# Minibinder mutations against a HipA domain-containing protein

The target was a HipA domain-containing protein from Actinomycetes.

Target sequence: MSTNGSFTKLAMEDGAQVVGVLPGRKYNLDTETVVNALAQHCASPLVAARNLYLQFLFAWLSGNGDLHAKNISILRDLQGRWNVAPIYDIPCTVLYRDMSIALPIAGRDKGLSRRHWLELADSIDLPQAVASSAIKQALRAASAVDLGTLPFAGSPLTGAERELRIRRSKIEG

Starting minibinder: MPRSVYIELVRLGRELFERVERRFGASELEVFLGYDLFEETYVIIIRFRQDGRRFAVIETVNL

Co-folded model of the target and the binder:
């Protein structure tokens, strides 16, 4: 690894800031609303929607139920274009027996299957072929998640591992 | 994540934090370990405020 001592400082906005300026009325926030709001501020809305879709997929498959508007960000590059930031702050809330997610997907906060993820894709104008590719990528990335390296053992760890296997299975087929 | 990778990421995160703090005179600095799912790489993110505005410095970690 190398670090050269110079930095690129990028302007940053999170999903809560972007959603908070939406015109109109108070909403029940869901993933569709946050993704659509962020993507329309990005240089390539399709690329942004795909990257955000991938972030929510990864959160679900890794047991992170705490991916909410303030944990999702966009960055302004040196040409003034906004792009989705890398995912950060990756907890596993399933280890604490919280099987729900902060932002509902297709009207649900738990028990998601492949059908619900494809409904989300439609709601954010993501073509089905792109959504399917993102699902494969998320499954690959999540397969590297190793809960055994965390400071839990016994029943909570076994329960979390079972839940993540169920989540993977429901998305695969 | 192997423990040796985690220890290295924490060390680099602290190092980057200190350099950003000195370079920009920034306030409200936060260090995050992150992952770029598209590039499949670990990143270190320093989020901070300067002159009332939010900024980030992001460092890709090649291990």
């Amino acid at each position: 690894m190398s670090t050269n001592g110079s930095f690129t400082k990028l302007a940053m906005e999170d999903g809560a800031q972007v959603v908070g300026v939406l015109p109109g009325r108070k909403y029940n926030l869901d993933t569709e609303t946050v993704v659509n709001a962020l993507a329309q501020h990005c240089a390539s809305p399709l690329v942004a929607a795909r990257n955000l879709y991938l972030q929510f997929l990864f959160a679900w498959l890794s047991g992170n139920g705490d991916l909410h508007a303030k944990n999702i960000s966009i960055l302004r590059d040196l040409q003034g274009r906004w792009n989705v930031a890398p995912i950060y702050d990756i907890p596993c809330t399933v280890l604490y027996r919280d099987m729900s997610i902060a932002l509902p997907i297709a009207g649900r906060d738990k028990g998601l299957s492949r059908r619900h993820w494809l409904e989300l894709a439609d709601s954010i104008d993501l073509p089905q072929a792109v959504a399917s590719s993102a699902i494969k990528q998320a499954l690959r990335a999540a397969s590297a998640v190793d809960l055994g390296t965390l400071p839990f053992a016994g029943s909570p760890l076994t329960g979390a591992e079972r839940e993540l296997r169920i989540r993977r299975s429901k998305i695969e087929g | 994540m192997p423990r040796s990778v985690y220890i290295e990421l924490v060390r680099l995160g602290r190092e980057l934090f200190e350099r950003v703090e000195r370079r920009f005179g920034a306030s409200e600095l936060e260090v995050f370990l992150g992952y770029d799912l598209f590039e499949e790489t670990y990143v270190i993110i320093i989020r901070f405020r300067q002159d009332g505005r939010r900024f980030a410095v992001i460092e890709t970690v090649n291990l």

All structures and binding effects described here were computed, and none was measured.

## The binder's helix, strands and connecting loop

In the first trial, Val20→Ile + Phe32→Tyr + Phe48→Glu was predicted to bind worse than the starting design, which remained the parent. Val20 had rested against the target's Phe7, Phe32 against its Tyr88 and Asp89, and Phe48 against its Lys9. The mutant could not be placed reliably, so its contacts were unknown and no single mutation could be blamed.

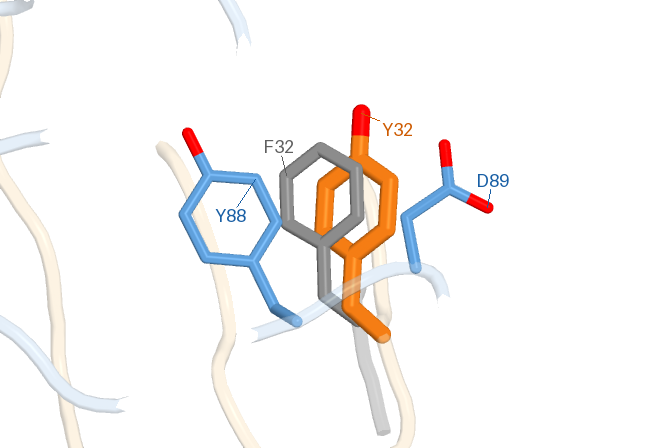
Phe32→Tyr beside the target's Tyr88 and Asp89, with the old side chain gray, the new one orange and target residues blue. Dashes in these pictures mark polar contacts in a single prediction; only those that persist from model to model count as bonds in the text.

With Phe38→Asn, computed binding went up, and this became the parent. In the loop after the binder's first strand, the phenyl ring had leaned on the target's Arg50. Asparagine instead hydrogen-bonded to the target's Arg50, Asn51 and Gln137. An amide both donates and accepts hydrogen bonds, which probably suited this polar patch.

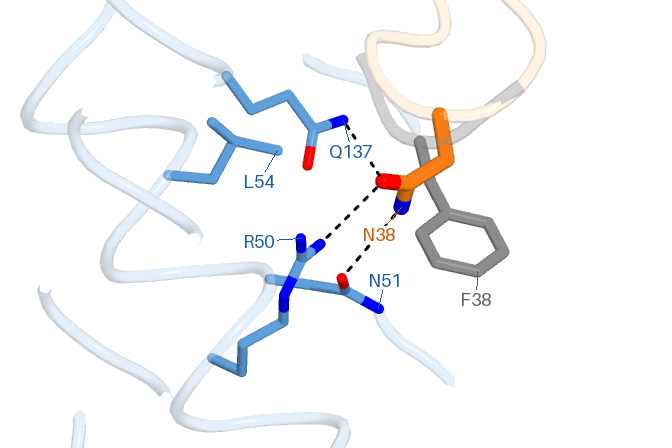
Phe38→Asn with the target's Arg50, Asn51, Leu54 and Gln137.

Leu16→Ile + Asp36→Thr + Leu37→Ala came out far behind in the prediction, with no dependable binding position. Leu16 had touched the target's Phe7 and Asp36 its Pro86, while Leu37 had nestled among its Leu54, Gln55, Phe58 and Ile87. Alanine would leave much of that pocket empty, a plausible cause that this trial did not isolate.

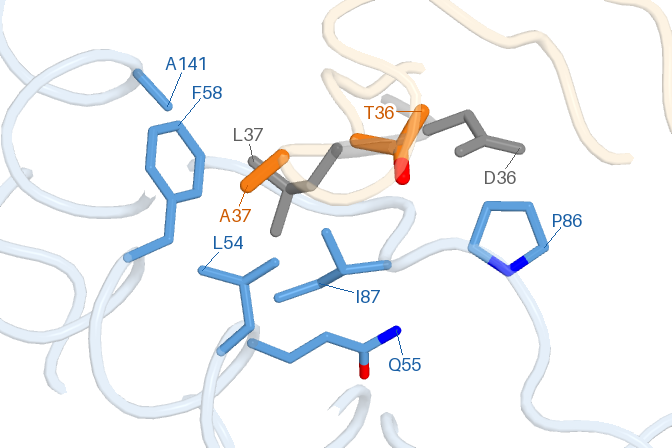
Leu37→Ala and Asp36→Thr near the target's Leu54, Phe58, Pro86 and Ile87.

## Strands running alongside the target

Phe55→Tyr left predicted binding about level with the parent. Either ring, on the binder's third strand, lay against the target's Lys9, Leu10 and Ala11, so the hydroxyl apparently added little. The binder's Arg54 lost its packing against the target's Met12.

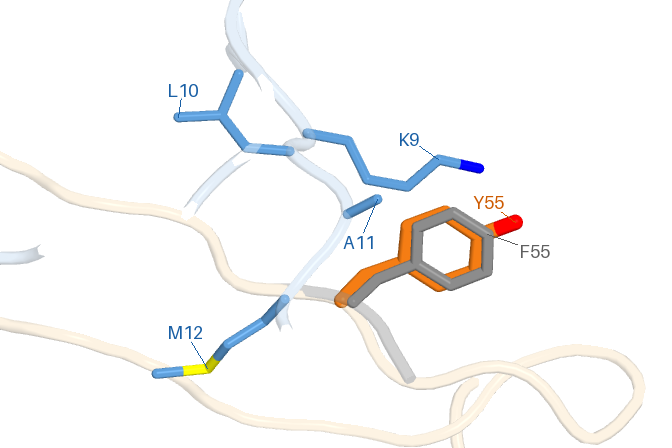
Phe55→Tyr beside the target's Lys9, Leu10 and Ala11.

Predicted binding was much weaker with Gly34→Leu. This first-strand glycine had only grazed the target's Ile87, Tyr88 and Ile90, and the mutant had no trustworthy placement. Glycine's sparse contacts did not necessarily mean spare room: the strand may have passed too close to the target to fit a leucine.

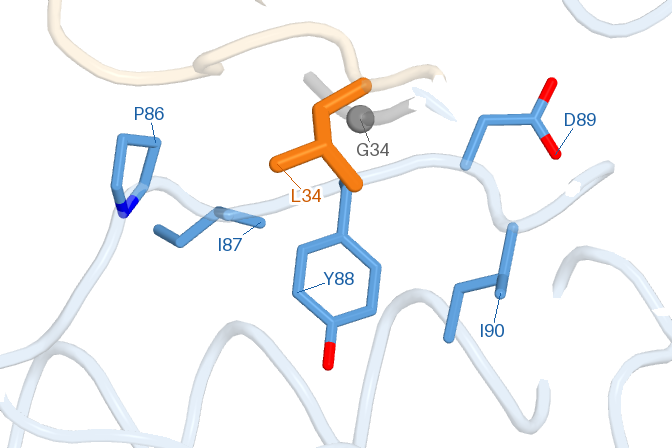
Gly34→Leu near the target's Ile87, Tyr88 and Ile90.

Phe55→Ile made no real difference to computed binding. Isoleucine still reached the target's Lys9, but not Leu10 or Ala11. Elsewhere, the binder's Phe48 and Arg54 lost packing, while its Arg23 gained a hydrogen bond to the backbone of the target's Gly5. An aromatic ring seemed dispensable at position 55.

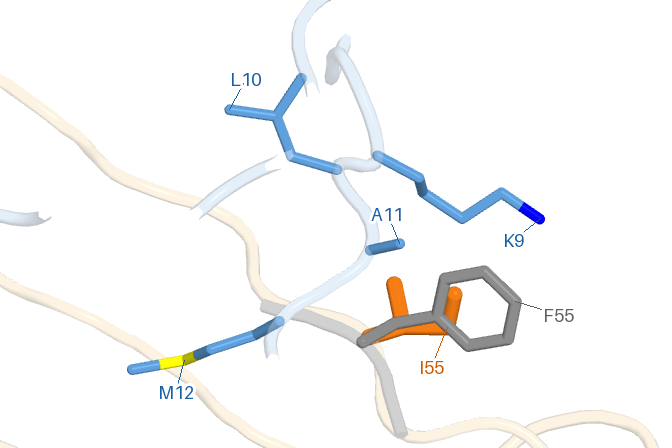
Phe55→Ile beside the target's Lys9, Leu10 and Ala11.

Ala56→Tyr was predicted to bind worse. Like alanine, tyrosine paired backbone to backbone with the target's Leu10 and touched its Met12. It also reached the target's Ser73 and Leu75 and hydrogen-bonded to its Ser73 and Tyr88. These richer contacts did not explain the loss, although the bulky ring may have strained the fit.

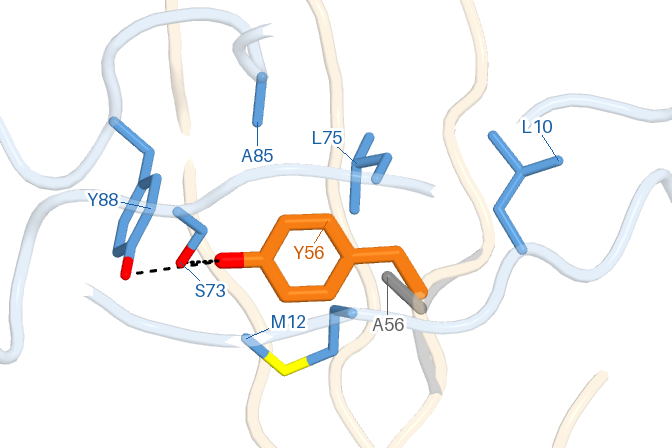
Ala56→Tyr among the target's Leu10, Met12, Ser73, Leu75 and Tyr88.

## The Leu37 loop and the third strand

Computed binding went down sharply with Leu37→Trp. Tryptophan touched the target's Leu54, Gln137 and Ala141, but gave up leucine's contacts with its Gln55, Phe58 and Ile87 and the backbone hydrogen bond to its Gln137. The binder's neighboring Asn38 lost its hydrogen bonds too. The indole was probably too large for the pocket and displaced the loop.

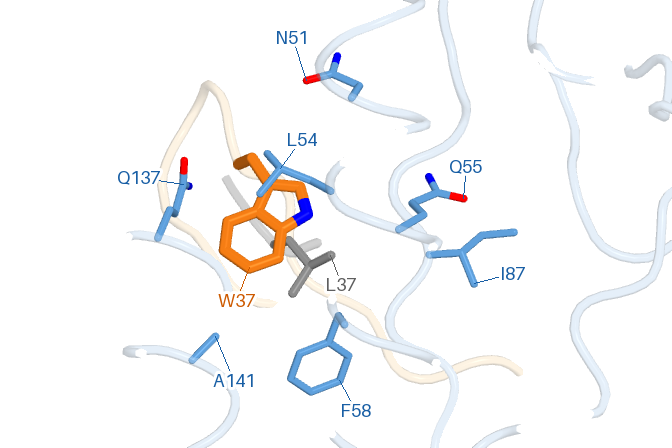
Leu37→Trp with the target's Leu54, Phe58, Ile87, Gln137 and Ala141.

Thr60→Ser came out roughly even in the prediction. Neither side chain, near the end of the third strand, held a lasting contact with the target, so removing a methyl group presumably cost little.

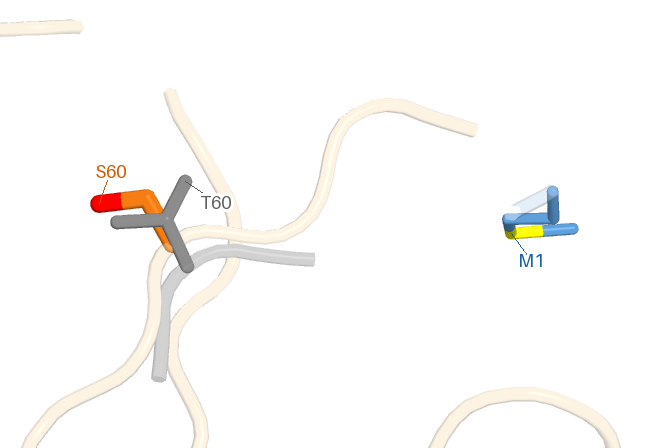
Thr60→Ser with the target's Met1.

For Tyr35→Phe + Asn38→Glu + Phe55→Tyr, predicted binding was weaker. Position 35 kept its backbone hydrogen bond to the target's Ile87, and Tyr55, neutral when tried alone, kept the usual contacts. Glu38 merely brushed the target's Arg50, Asn51 and Gln137, where asparagine had hydrogen-bonded. That made it the likeliest cause, and showed that an acid near an arginine need not form a salt bridge.

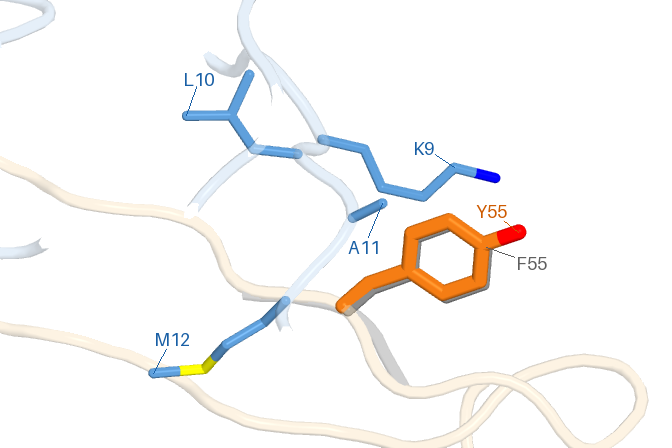
Phe55→Tyr alongside the target's Lys9, Leu10, Ala11 and Met12.

Gly34→Ala + Asp36→Ile + Leu37→Phe fell far behind the parent in the prediction, and its position on the target was uncertain. All these mutations added bulk along the stretch facing the target's Pro86, Ile87 and Leu54. Crowding would fit the earlier results at positions 34 and 37, but the effects could not be separated.

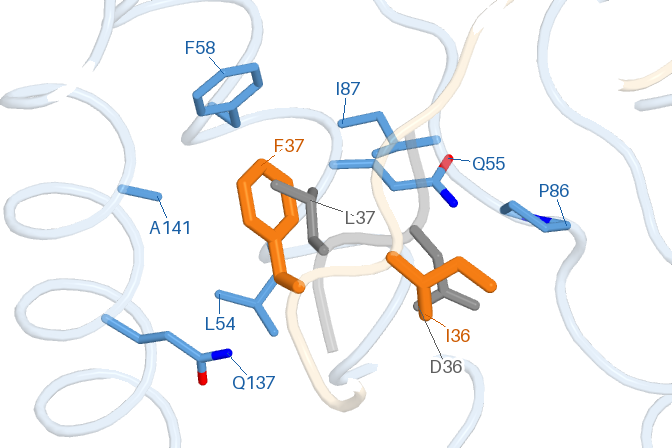
Leu37→Phe and Asp36→Ile near the target's Leu54, Phe58, Pro86 and Ile87.

## Contacts around the target's Phe7, Met12 and Phe58

Glu8→Gln + Phe24→Tyr + Arg54→Gln was predicted to bind better and became the parent. In the binder's helix, position 8 had no persistent contact either way. Tyr24 kept phenylalanine's packing on the target's Lys9, hydrogen-bonded to that residue's backbone and also touched the target's Phe7. On the third strand, Gln54 retained arginine's backbone pairing and packing with the target's Met12, and added hydrogen bonds to its Asp14 and Gln17. Either set of new polar contacts could have helped.

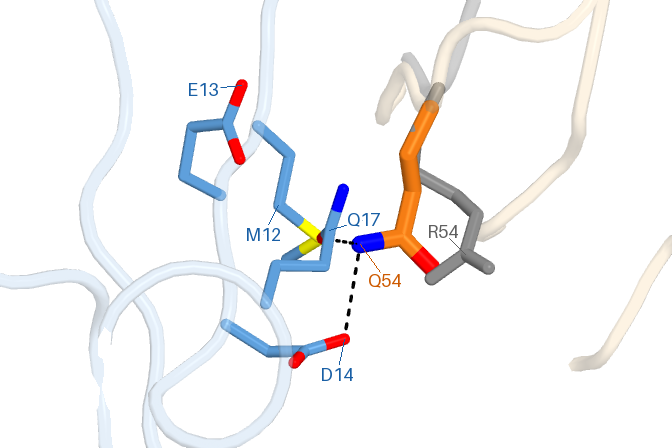
Arg54→Gln with the target's Met12, Glu13, Asp14 and Gln17.

Computed binding went up with Tyr35→Gln + Thr60→Pro, and both were carried forward. Gln35 preserved the backbone hydrogen bond to the target's Ile87 and newly lay against its Phe58, perhaps because a slim, flexible chain fitted where the ring had not. Thr60 had skimmed the target's Ser2, and proline made no lasting contact. The binder's Arg47 also no longer sat close to the like charge of the target's Lys70. The gain could not be assigned to either mutation alone.

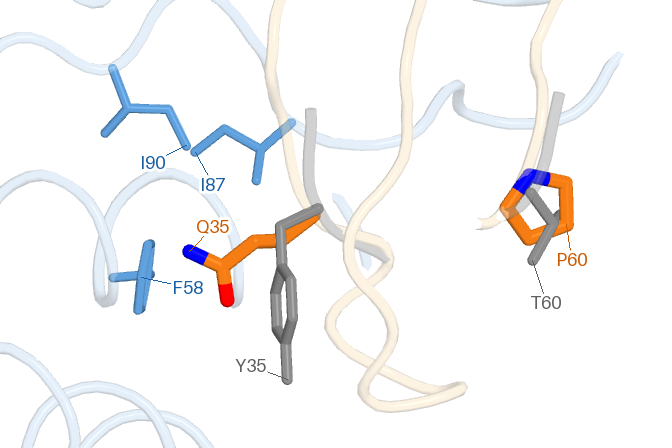
Tyr35→Gln and Thr60→Pro, with the target's Phe58, Ile87 and Ile90.

Tyr24→His + Leu37→Phe was predicted to bind much worse. His24 stayed against the target's Lys9, but traded packing on its Phe7 for a hydrogen bond to that residue's backbone. Phe37 touched the target's Leu54, Phe58, Ile87 and Ala141, yet lost its Gln55 and the backbone hydrogen bond to its Gln137. The binder's Gln35 also came off the target's Phe58. As with tryptophan, a ring at 37 may have unseated the loop, though histidine could have contributed.

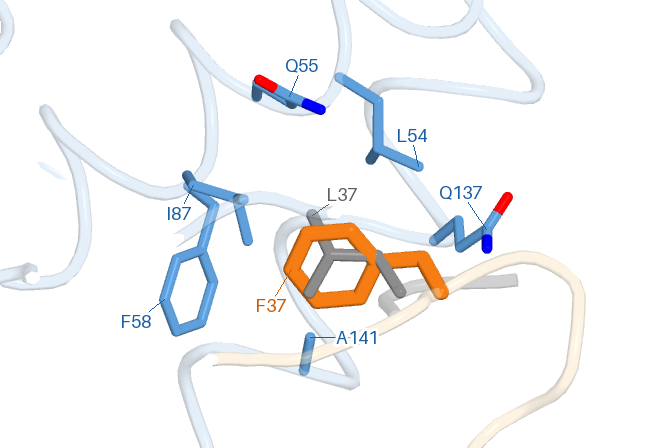
Leu37→Phe among the target's Leu54, Gln55, Phe58, Ile87, Gln137 and Ala141.

## The rim and the first strand

Predicted binding hardly moved with Glu39→Lys + Arg49→Tyr + Phe55→Tyr, so the parent stayed. Loop position 39 and second-strand position 49 had no regular target contact before or after, and Tyr55 sat as phenylalanine had. The binder's Glu40 lost its salt bridge to the target's Arg140, possibly offset by new contacts from the binder's Arg23 and Val57.

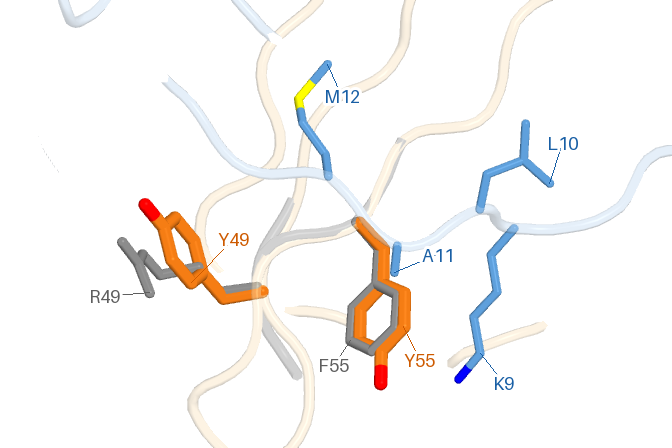
Phe55→Tyr and Arg49→Tyr, with the target's Lys9, Leu10 and Ala11.

Arg19→Glu + Glu28→Gly likewise left computed binding essentially unchanged. In the helix, Glu19 kept arginine's packing on the target's Phe7 but lost its hydrogen bonds to the backbone of the target's Thr3 and Gly5. Loop position 28 stayed clear of the target. Those bonds to a probably flexible terminus may have been worth little.

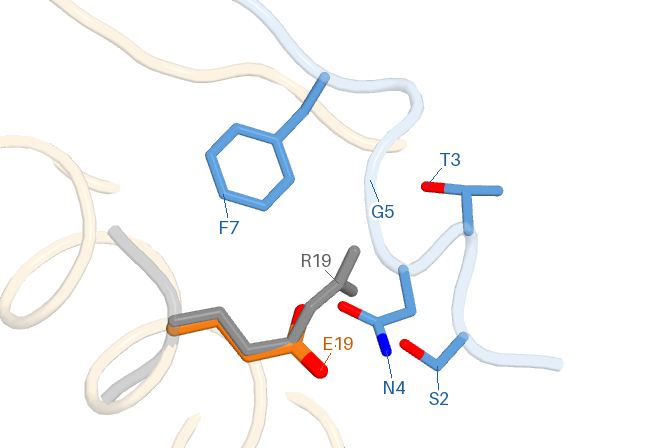
Arg19→Glu near the target's Thr3, Gly5 and Phe7.

With Phe32→Gln + Asp36→Gly, predicted binding was far weaker. Gln32 gave up the ring's packing on the target's Tyr88 and Asp89, instead touching its Ile87 and hydrogen-bonding to its Asp89 and the backbone of its Asn71. Position 36 made only glancing contacts either way. The binder's Gln35 lost its backbone pairing with the target's Ile87, while its Leu33 paired with the target's Ile90. This suggested that the first strand had slipped, through the missing ring, glycine's flexibility or both.

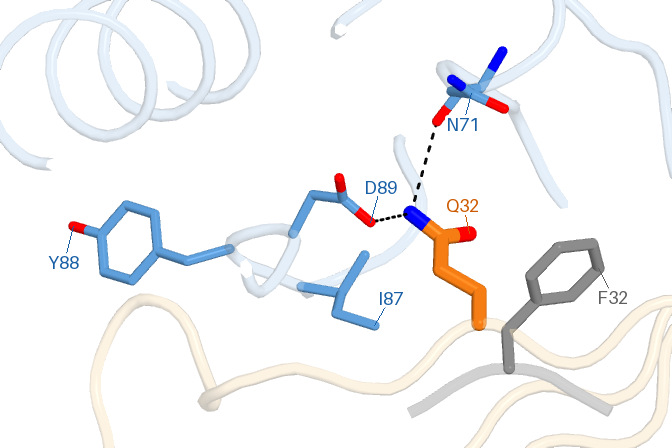
Phe32→Gln with the target's Asn71, Ile87, Tyr88 and Asp89.

## The whole interface

The best design carried Glu8→Gln + Phe24→Tyr + Tyr35→Gln + Phe38→Asn + Arg54→Gln + Thr60→Pro. It was predicted to bind far better than the starting design, with a confidently modelled interface.

Final sequence: MPRSVYIQLVRLGRELFERVERRYGASELEVFLGQDLNEETYVIIIRFRQDGRQFAVIEPVNL

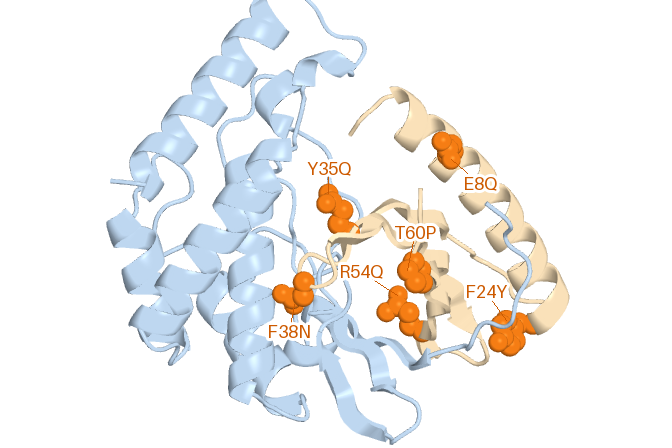
The final complex, with the target pale blue, the binder pale orange and side chains that differ from the start as orange spheres.

The predictions favored a binder whose backbone paired with the target's Ile87 through position 35, and with its Leu10 and Met12 through positions 56 and 54. They favored leucine at 37 in the pocket by the target's Leu54 and Phe58, a short amide at 38 for the adjacent polar patch, and little bulk at 34 and 56. Support for Phe32, Tyr24, Gln35 and Gln54 came only from combined mutations. The binder's helix covered the target's Phe7, while positions 19, 55 and 60 tolerated the replacements tried.

The changes to avoid, going by the predictions, were large side chains at 34 or 56, aromatic rings at 37, and probably alanine at 37, glutamate at 38 or loss of the ring at 32. Extra contacts alone did not guarantee stronger predicted binding; the designs that came out ahead added them while keeping the strands paired and Leu37 seated.